# A nanobody against a Caldithrix zinc-finger protein

The surface covered by this nanobody combined β-strands, a helix near the target's C-terminus and adjoining loops, with hydrophobic side chains lying among charged, mostly acidic ones. The target was a transcription factor zinc-finger domain-containing protein from an unclassified Caldithrix, and the sequence shown may represent just one domain. All structures and binding outcomes here were computed predictions, and none was measured.

Target sequence: MICPHCNEPMIVVEYQQTEIDYCFGCQGIWLDQGELELLFQQPEKKLDLSAVTAFDKSKRRCPRCRKKMVKGNFPETTVEVDICRRDGGIWLDQGEILKIAEEHCEEQAFKNIYRFFSELFSDKNEMKEN

Starting nanobody: QVQLVESGGGLVQAGGSLRLSCAASGRTFSEYDFGWFRQAQGKEREFVATITSFLGIKYYTNSVKGRFTISRDDATNTVYLQMNSLKPEDTAIYYCAAKSAESGGPFIGTPDALYWGQGTQVTVSS

This is the structural model for those sequences.
């Protein structure tokens, strides 16, 4: 699968039995339908992405179906996300998952997500030094 | 010092399964990230799957998504690669590798490895 921001191949990262697609180059992530709920440890809660507000056309394409996505604010946040309306997947730029989790997760689940994504994001720049 | 010994390779029909094992010796298993890399005939050694020491974060190359599962057992100092739905393109020598858990970034590149096993052949026939 190709990153909708960088056009680079993405890799798979598994956290707590959820496989997500991750762009090493820009640190964005792709979540298939239902995967955000699993990351937030809320598998019974089906997030209705049609409730995304203020959406507009996106220039980014879905990495699965390649149709242009829509963009808008994730519910109860000011975080702008990209959504594939056909496949139900969501694209999050670097760090956006943490901002959403802070508003949508209970304290312990947020702490676990924060540790995971802080480890995932923090060390890449040191490897690319010169 | 870490020594790595792979086992479990062999010949299998397409669609079949194999489980690779990597026995690690040398005391400090918990200080390392581990992974599997593979090298097909005439190609560069490539990242397949890695697993971190602290949080058990698993990374996979896209071509094995949903088919391969990496795991580690700290009680037996062993790393596993469960390979399901094997394809002829998975044919390669599979190497176990270790990276210091304190060095930066996900373990997805061959330059990151401090230690390598000698490899085990996996051959998938059609």
């Amino acid at each position: 699968m190709i990153c909708p921001h960088c056009n680079e191949p993405m890799i798979v990262v598994e956290y707590q039995q959820t496989e997500i697609d991750y762009c090493f180059g820009c640190q964005g992530i792709w979540l298939d339908q239902g995967e955000l709920e699993l990351l937030f440890q809320q598998p019974e809660k089906k997030l209705d992405l049609s409730a995304v507000t203020a959406f507009d056309k996106s220039k980014r394409r879905c990495p699965r179906c390649r149709k242009k996505m829509v963009k808008g604010n994730f519910p109860e946040t000011t975080v702008e996300v990209d959504i594939c309306r056909r496949d139900g997947g969501i694209w999050l730029d670097q760090g956006e998952i943490l901002k959403i989790a802070e508003e949508h997760c209970e304290e312990q689940a947020f702490k676990n997500i924060y540790r995971f994504f802080s480890e995932l994001f923090s060390d890449k720049n040191e490897m690319k030094e010169n | 010092q870490v020594q790595l010994v792979e086992s479990g390779g062999g010949l299998v029909q397409a669609g079949g399964s194999l489980r690779l094992s990597c026995a690690a010796s040398g005391r400090t298993f918990s200080e390392y990230d581990f992974g599997w890399f593979r090298q097909a005939q005439g190609k560069e050694r490539e990242f397949v799957a890695t697993i971190t020491s602290f949080l058990g974060i698993k990374y996979y190359t896209n071509s094995v998504k949903g088919r391969f599962t990496i795991s580690r057992d700290d009680a037996t100092n062993t790393v596993y690669l469960q390979m399901n739905s094997l394809k002829p393109e998975d044919t390669a020598i599979y190497y176990c590798a270790a990276k210091s858990a304190e060095s930066g970034g996900p373990f997805i590149g061959t330059p990151d490895a401090l230690y390598w096993g000698q490899g085990t052949q996996v051959t998938v026939s059609s």

Residues were numbered sequentially along each chain, without an antibody numbering scheme. In the starting model, the binder's CDR2 loop reached both the target's helix, at Arg115, Phe116, Glu119 and Leu120, and its strand, at Val13 and Glu14. Neighbouring framework residues continued along the strands, while CDR3 touched the target's Ile11, Phe24 and Lys124. Each variant was built on the running best, initially the starting nanobody, and compared with it.

## Lys58→His

The binder's Lys58, in CDR2, lay against the target's Glu14 and shared a backbone-to-backbone hydrogen bond with it. With histidine there, predicted binding was greatly reduced, and no reliable complex emerged. Histidine can make the same backbone bond, so the side chain probably mattered: lysine is long, flexible and positive, which suits an acidic neighbour, whereas histidine is shorter and mostly neutral.

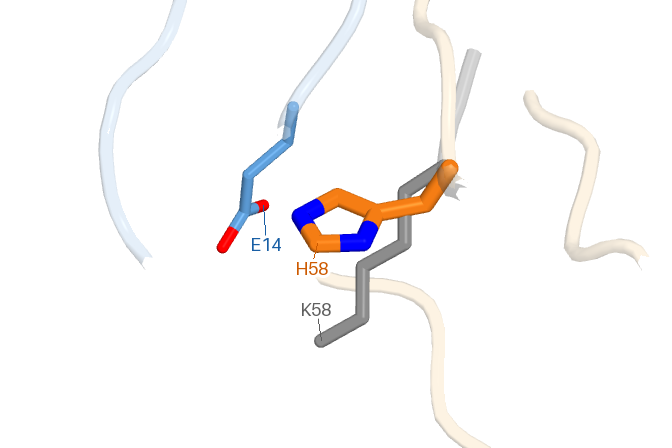
Lys58→His near the target's Glu14, laid onto the earlier pose, with the old side chain gray, the new one orange and target residues blue. Only one of the repeated predictions is pictured each time, with dashes for its possible hydrogen bonds; the discussion ignores those that don't recur across predictions.

## Gly105→Tyr

In CDR3, the binder's Gly105 only grazed the target's Asp123. Predicted affinity fell when it became tyrosine. The new ring merely brushed the target's Asn125, so it may have cost the loop some of glycine's flexibility without burying useful surface in return.

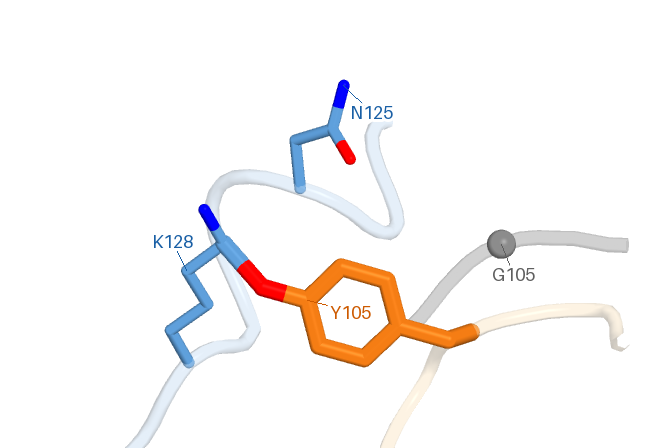
Gly105→Tyr near the target's Asn125 and Lys128, with the old binder laid onto the new pose.

## Pro106→Gly

Pro106 of CDR3 rested on the target's Phe24 and Lys124. Replacing it with glycine lowered predicted affinity sharply and left the binder's placement uncertain. Glycine has no side chain to lay against an aromatic ring, so losing the cover over Phe24 was a plausible cause.

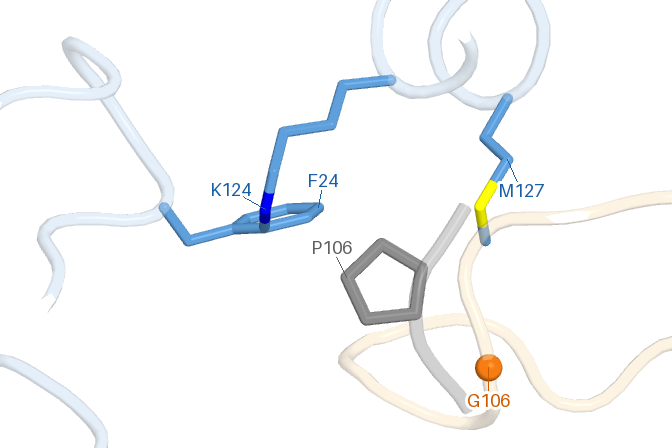
Pro106→Gly laid onto the earlier pose, with the target's Phe24, Lys124 and Met127.

## Leu55→Asn, Tyr59→Arg and Gly104→Asn

In CDR2, Leu55 leaned on the target's Arg115 and Glu119, and Tyr59 on its Val13 and Leu120; Gly104 of CDR3 scarcely reached the target's Asp123. Together, these mutations greatly reduced predicted binding, and no convincing pose was found. A charged arginine among hydrophobic residues was a reasonable suspect, as was the loss of leucine's nonpolar surface, but their effects could not be separated.

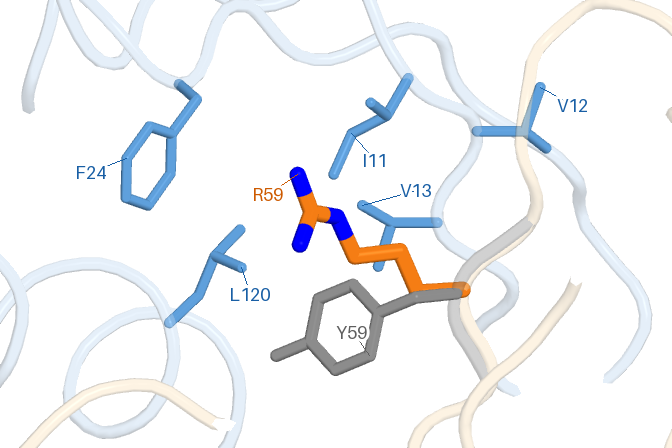
Tyr59→Arg laid onto the earlier pose, among the target's Ile11, Val12, Val13, Phe24 and Leu120.

## Lys58→Glu, Gly105→Tyr and Ile108→Leu

This variant altered the binder's Lys58, paired with the target's Glu14, and Gly105, at the edge of the target's Asp123. It also altered Ile108 of CDR3, which sat against the target's Ile11 and Phe24. Predicted affinity fell steeply, with no dependable structure for the complex. Glutamate at 58 might have repelled Glu14, but Gly105→Tyr had already been unfavorable alone, and the leucine could also have contributed.

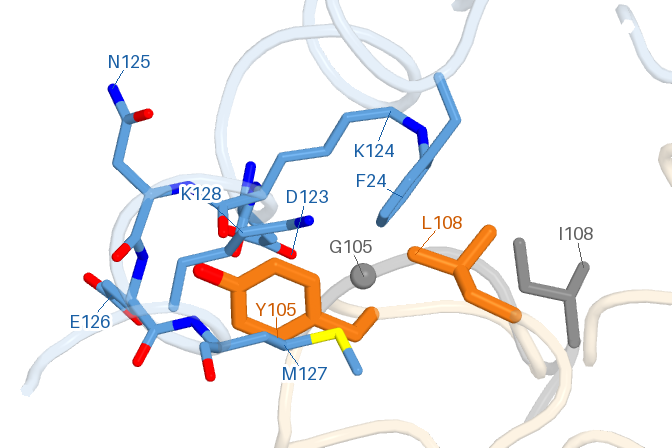
Gly105→Tyr and Ile108→Leu laid onto the earlier pose, with the target's Phe24 and its stretch from Asp123 to Lys128.

## Lys58→Phe, Tyr59→Phe and Gly105→Asp

Here the binder's Lys58, beside the target's Glu14, and Tyr59, on its Val13 and Leu120, both became phenylalanine. Gly105, which skimmed the target's Asp123, became aspartate. Predicted binding was much reduced, and the binder could not be placed with confidence. Removing a positive charge near one acidic residue and adding a negative charge near another could each have hurt, though this variant isolated none of its mutations.

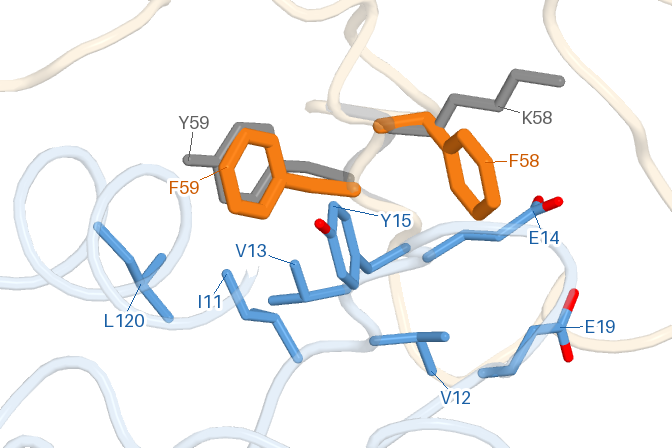
Tyr59→Phe and Lys58→Phe laid onto the earlier pose, with target residues including Val13, Glu14 and Leu120.

## Gly104→Phe, Pro106→Trp and Asp112→Phe

All these positions lay in CDR3. Gly104 had marginal contact with the target's Asp123, Pro106 covered its Phe24 and Lys124, and Asp112 had no consistent partner on the target. The result was a large fall in predicted affinity, without a trustworthy pose. So much added aromatic bulk may have crowded the interface or reshaped the loop, but no single ring could be blamed.

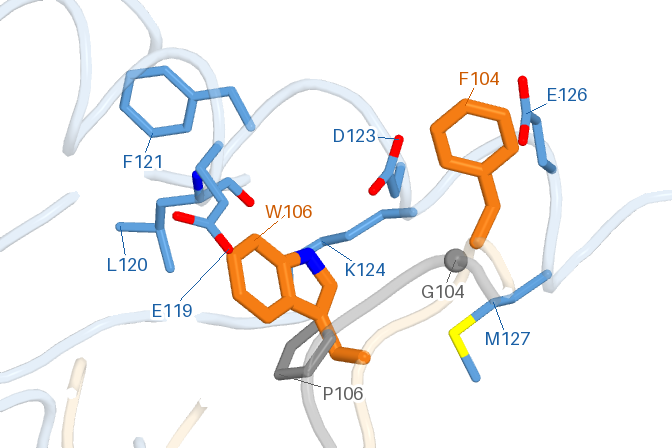
Gly104→Phe and Pro106→Trp laid onto the earlier pose, with target residues including Leu120, Asp123 and Lys124.

## Leu55→Tyr, Ile57→Thr and Tyr59→Met

These CDR2 residues all touched the target's helix: Leu55 at Arg115 and Glu119, Ile57 at Phe116 and Glu119, and Tyr59 at Leu120, as well as at Val13 on the strand. Predicted binding was reduced.

Tyr55 kept leucine's partners, but Thr57 held only Phe116 and Met59 only Val13. In the framework, Tyr60 stopped packing against the target's Val12, and Lys65 lost its salt bridge to the target's Asp21. Thinner packing in CDR2 may therefore have shifted the binder enough to loosen contacts farther along the strands.

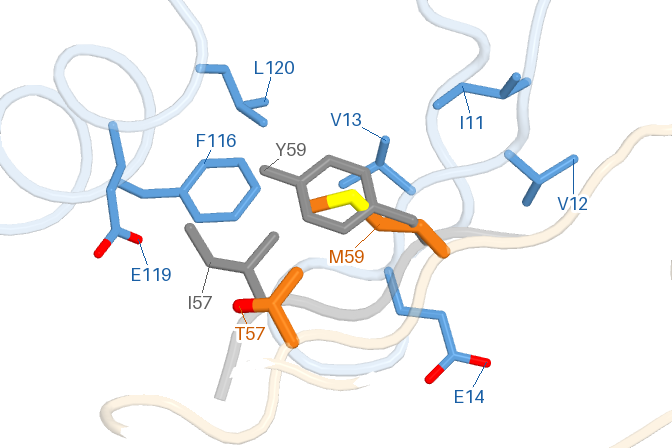
Tyr59→Met and Ile57→Thr, with target residues including Val13, Phe116, Glu119 and Leu120.

## Pro106→Ser

The binder's Pro106, lying on the target's Phe24 and Lys124, was exchanged for serine. Predicted affinity dropped heavily, and no well-defined complex remained. As with glycine, the likely difficulty was a residue too small to cover Phe24, and serine's hydroxyl would be a poor substitute for nonpolar contact.

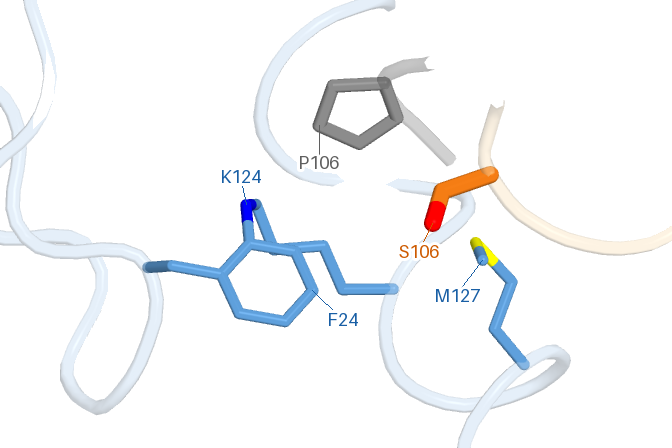
Pro106→Ser laid onto the earlier pose, beside the target's Phe24, Lys124 and Met127.

## Tyr59→Trp

The binder's Tyr59 bridged the target's Val13 and Leu120, between strand and helix. Tryptophan in its place greatly reduced predicted binding and gave no credible pose. Its fused rings may have been too broad for the space, in which case hydrophobic character could not make up for a poor fit.

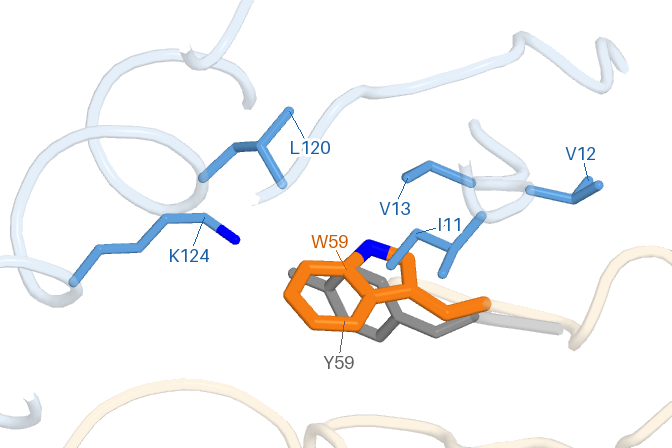
Tyr59→Trp laid onto the earlier pose, with the target's Ile11, Val12, Val13, Leu120 and Lys124.

## Tyr59→Phe

This mutation removed only the hydroxyl from the binder's ring that contacted the target's Val13 and Leu120. Predicted binding was improved, and the variant became the first to replace the starting nanobody as the running best.

Phe59 kept both partners and also reached the target's Ile11 and Tyr22. Without a polar group to bury, the ring probably settled more easily into this hydrophobic patch. The result also suggested that Lys58→Phe, Gly105→Asp or both had driven the loss in the earlier combination containing Phe59.

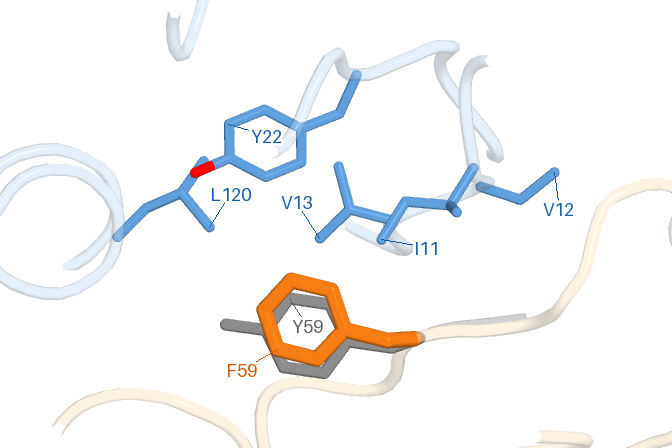
Tyr59→Phe among the target's Ile11, Val12, Val13, Tyr22 and Leu120.

## Phe54→Trp

Phe54 of CDR2 made only glancing contact with the target's Glu119. With tryptophan there, predicted binding was essentially unchanged. The larger ring did pack against Glu119, but the binder's Phe59 lost contact with the target's Tyr22, and the two effects may have cancelled. The running best kept Phe54.

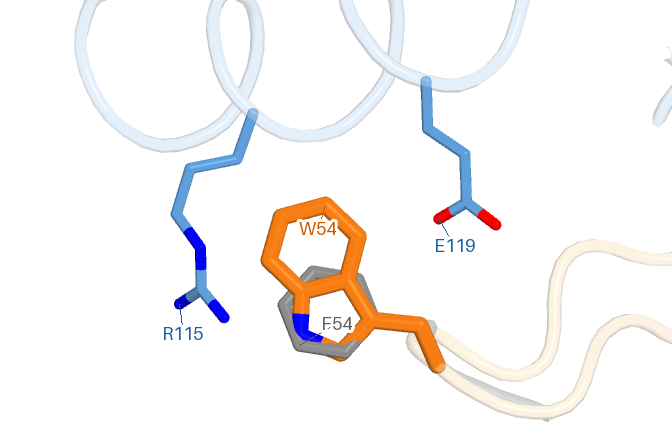
Phe54→Trp beside the target's Arg115 and Glu119.

## Phe54→Glu, Phe59→Leu and Pro106→Arg

In the running best, Phe54 brushed the target's Glu119, Phe59 nestled among its Ile11, Val13, Tyr22 and Leu120, and Pro106 lay on its Phe24. Predicted affinity rose, and all three mutations were carried forward.

The contacts did not explain the gain. Glu54 brought a like charge close to Glu119, Leu59 retained only Ile11 and Val13, and Arg106 packed against Phe24 as proline had. No mutation could take individual credit, but proline was evidently dispensable in this setting. Arginine's long side chain could presumably cover an aromatic ring in a way that glycine and serine could not.

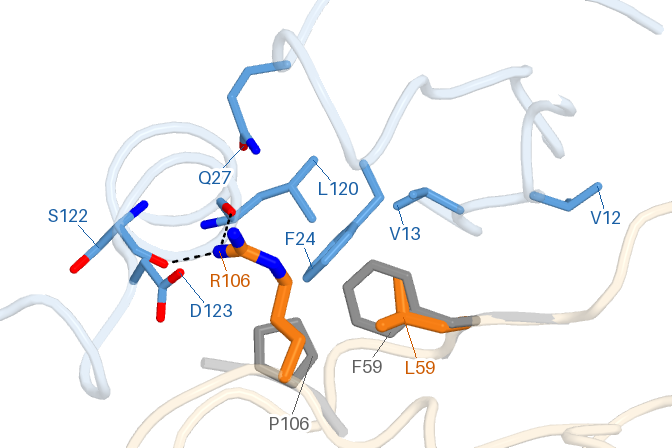
Phe59→Leu and Pro106→Arg, with target residues including Val13, Phe24, Leu120 and Asp123.

## Ile108→Leu

The binder's Ile108 now touched the target's Phe24. Swapping it for its isomer, leucine, reduced predicted binding. Leu108 reached the target's Ile11 as well as Phe24, but the binder's Ile57 lost contact with the target's Leu120. The different branching may have nudged the binder away from the helix, so that a local gain came at a greater cost elsewhere. Isoleucine was retained.

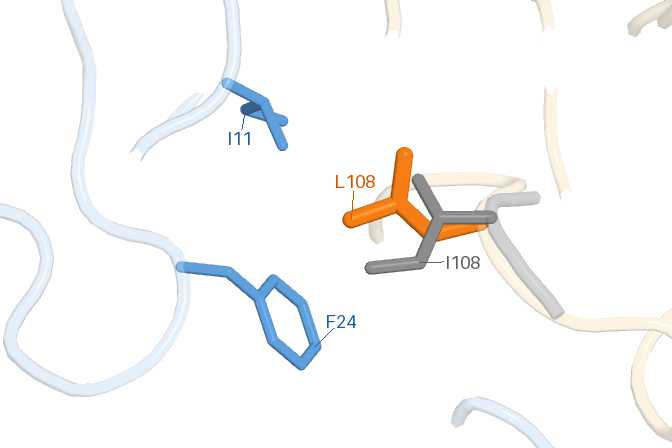
Ile108→Leu beside the target's Ile11 and Phe24.

## Gly56→Asp

Gly56 of CDR2 had no persistent contact with the target. Aspartate at this position improved predicted binding and joined the running best. It made no steady contact either, so direct packing could not account for the gain. An effect on the loop's conformation or on longer-range electrostatics was possible but unproven.

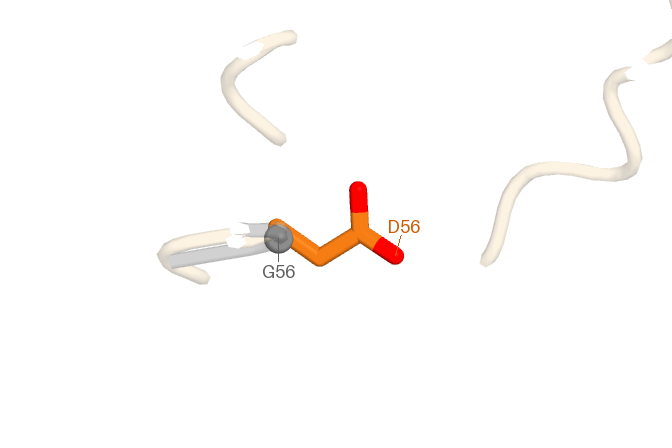
Gly56→Asp, with no target residue near enough to be drawn.

## Ile57→Thr

The binder's Ile57 sat against Phe116, Glu119 and Leu120 on the target's helix. On mutation to threonine, predicted affinity fell drastically and the pose became unreliable. Threonine keeps isoleucine's β-branch but is smaller and polar, so it probably covered this largely hydrophobic surface poorly. That agreed with its reduced contacts in the earlier CDR2 combination, although a pose had survived in that different background.

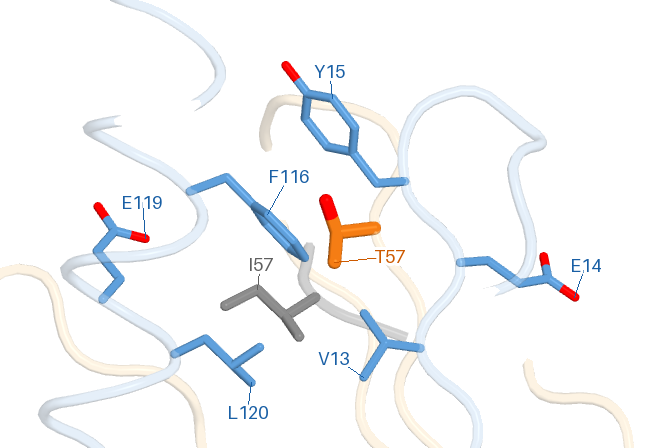
Ile57→Thr laid onto the earlier pose, with target residues including Phe116, Glu119 and Leu120.

## The final design

The best design overall was the variant that introduced Asp56. Relative to the start, it carried Phe54→Glu, Gly56→Asp, Tyr59→Leu and Pro106→Arg. Its predicted binding was greatly improved, and its interface was modelled with confidence.

Final nanobody: QVQLVESGGGLVQAGGSLRLSCAASGRTFSEYDFGWFRQAQGKEREFVATITSELDIKLYTNSVKGRFTISRDDATNTVYLQMNSLKPEDTAIYYCAAKSAESGGRFIGTPDALYWGQGTQVTVSS

In this model, the binder's Glu54 packed against the target's Glu119, and Arg106 hydrogen-bonded to the backbone of that same residue while still covering Phe24.

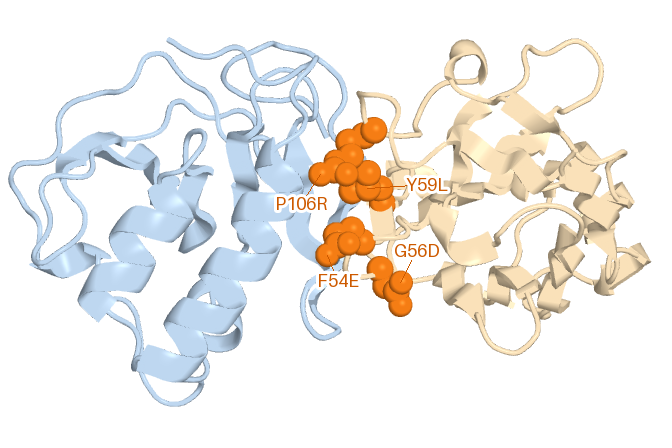
The whole final complex, with the target pale blue, the binder pale orange and the side chains that differ from the start as orange spheres.

## What the predictions favored for this target

The predictions favored a binder that held helix and strands together. On the helix side, Leu55 lay against the target's Arg115 and Glu119, and Ile57 supplied a nonpolar side chain for its Phe116 and Leu120. Position 59 suited a medium-sized hydrophobic residue against the target's Ile11 and Val13: phenylalanine, or leucine alongside Glu54 and Arg106. Lysine remained the choice at 58, beside the target's Glu14, since every variant replacing it lost its pose.

The binder's Lys58 and Tyr60 made backbone bonds to the target's Glu14 and Val12, respectively. Asn62 and Lys65 engaged the target's Asp21, and the backbone of Gly66 bonded to its Glu19, though these framework residues were never varied. In CDR3, the target's Phe24 appeared to need a substantial side chain at 106, either proline or arginine, with isoleucine preferred to leucine at 108. Away from direct contact, aspartate was favored over glycine at 56.

The predictions argued against histidine at 58, threonine at 57, tryptophan at 59, tyrosine at 105, and glycine or serine at 106. They also gave little support to adding aromatic bulk at the edge of the interface, or to gaining a contact at the expense of packing between CDR2 and the helix.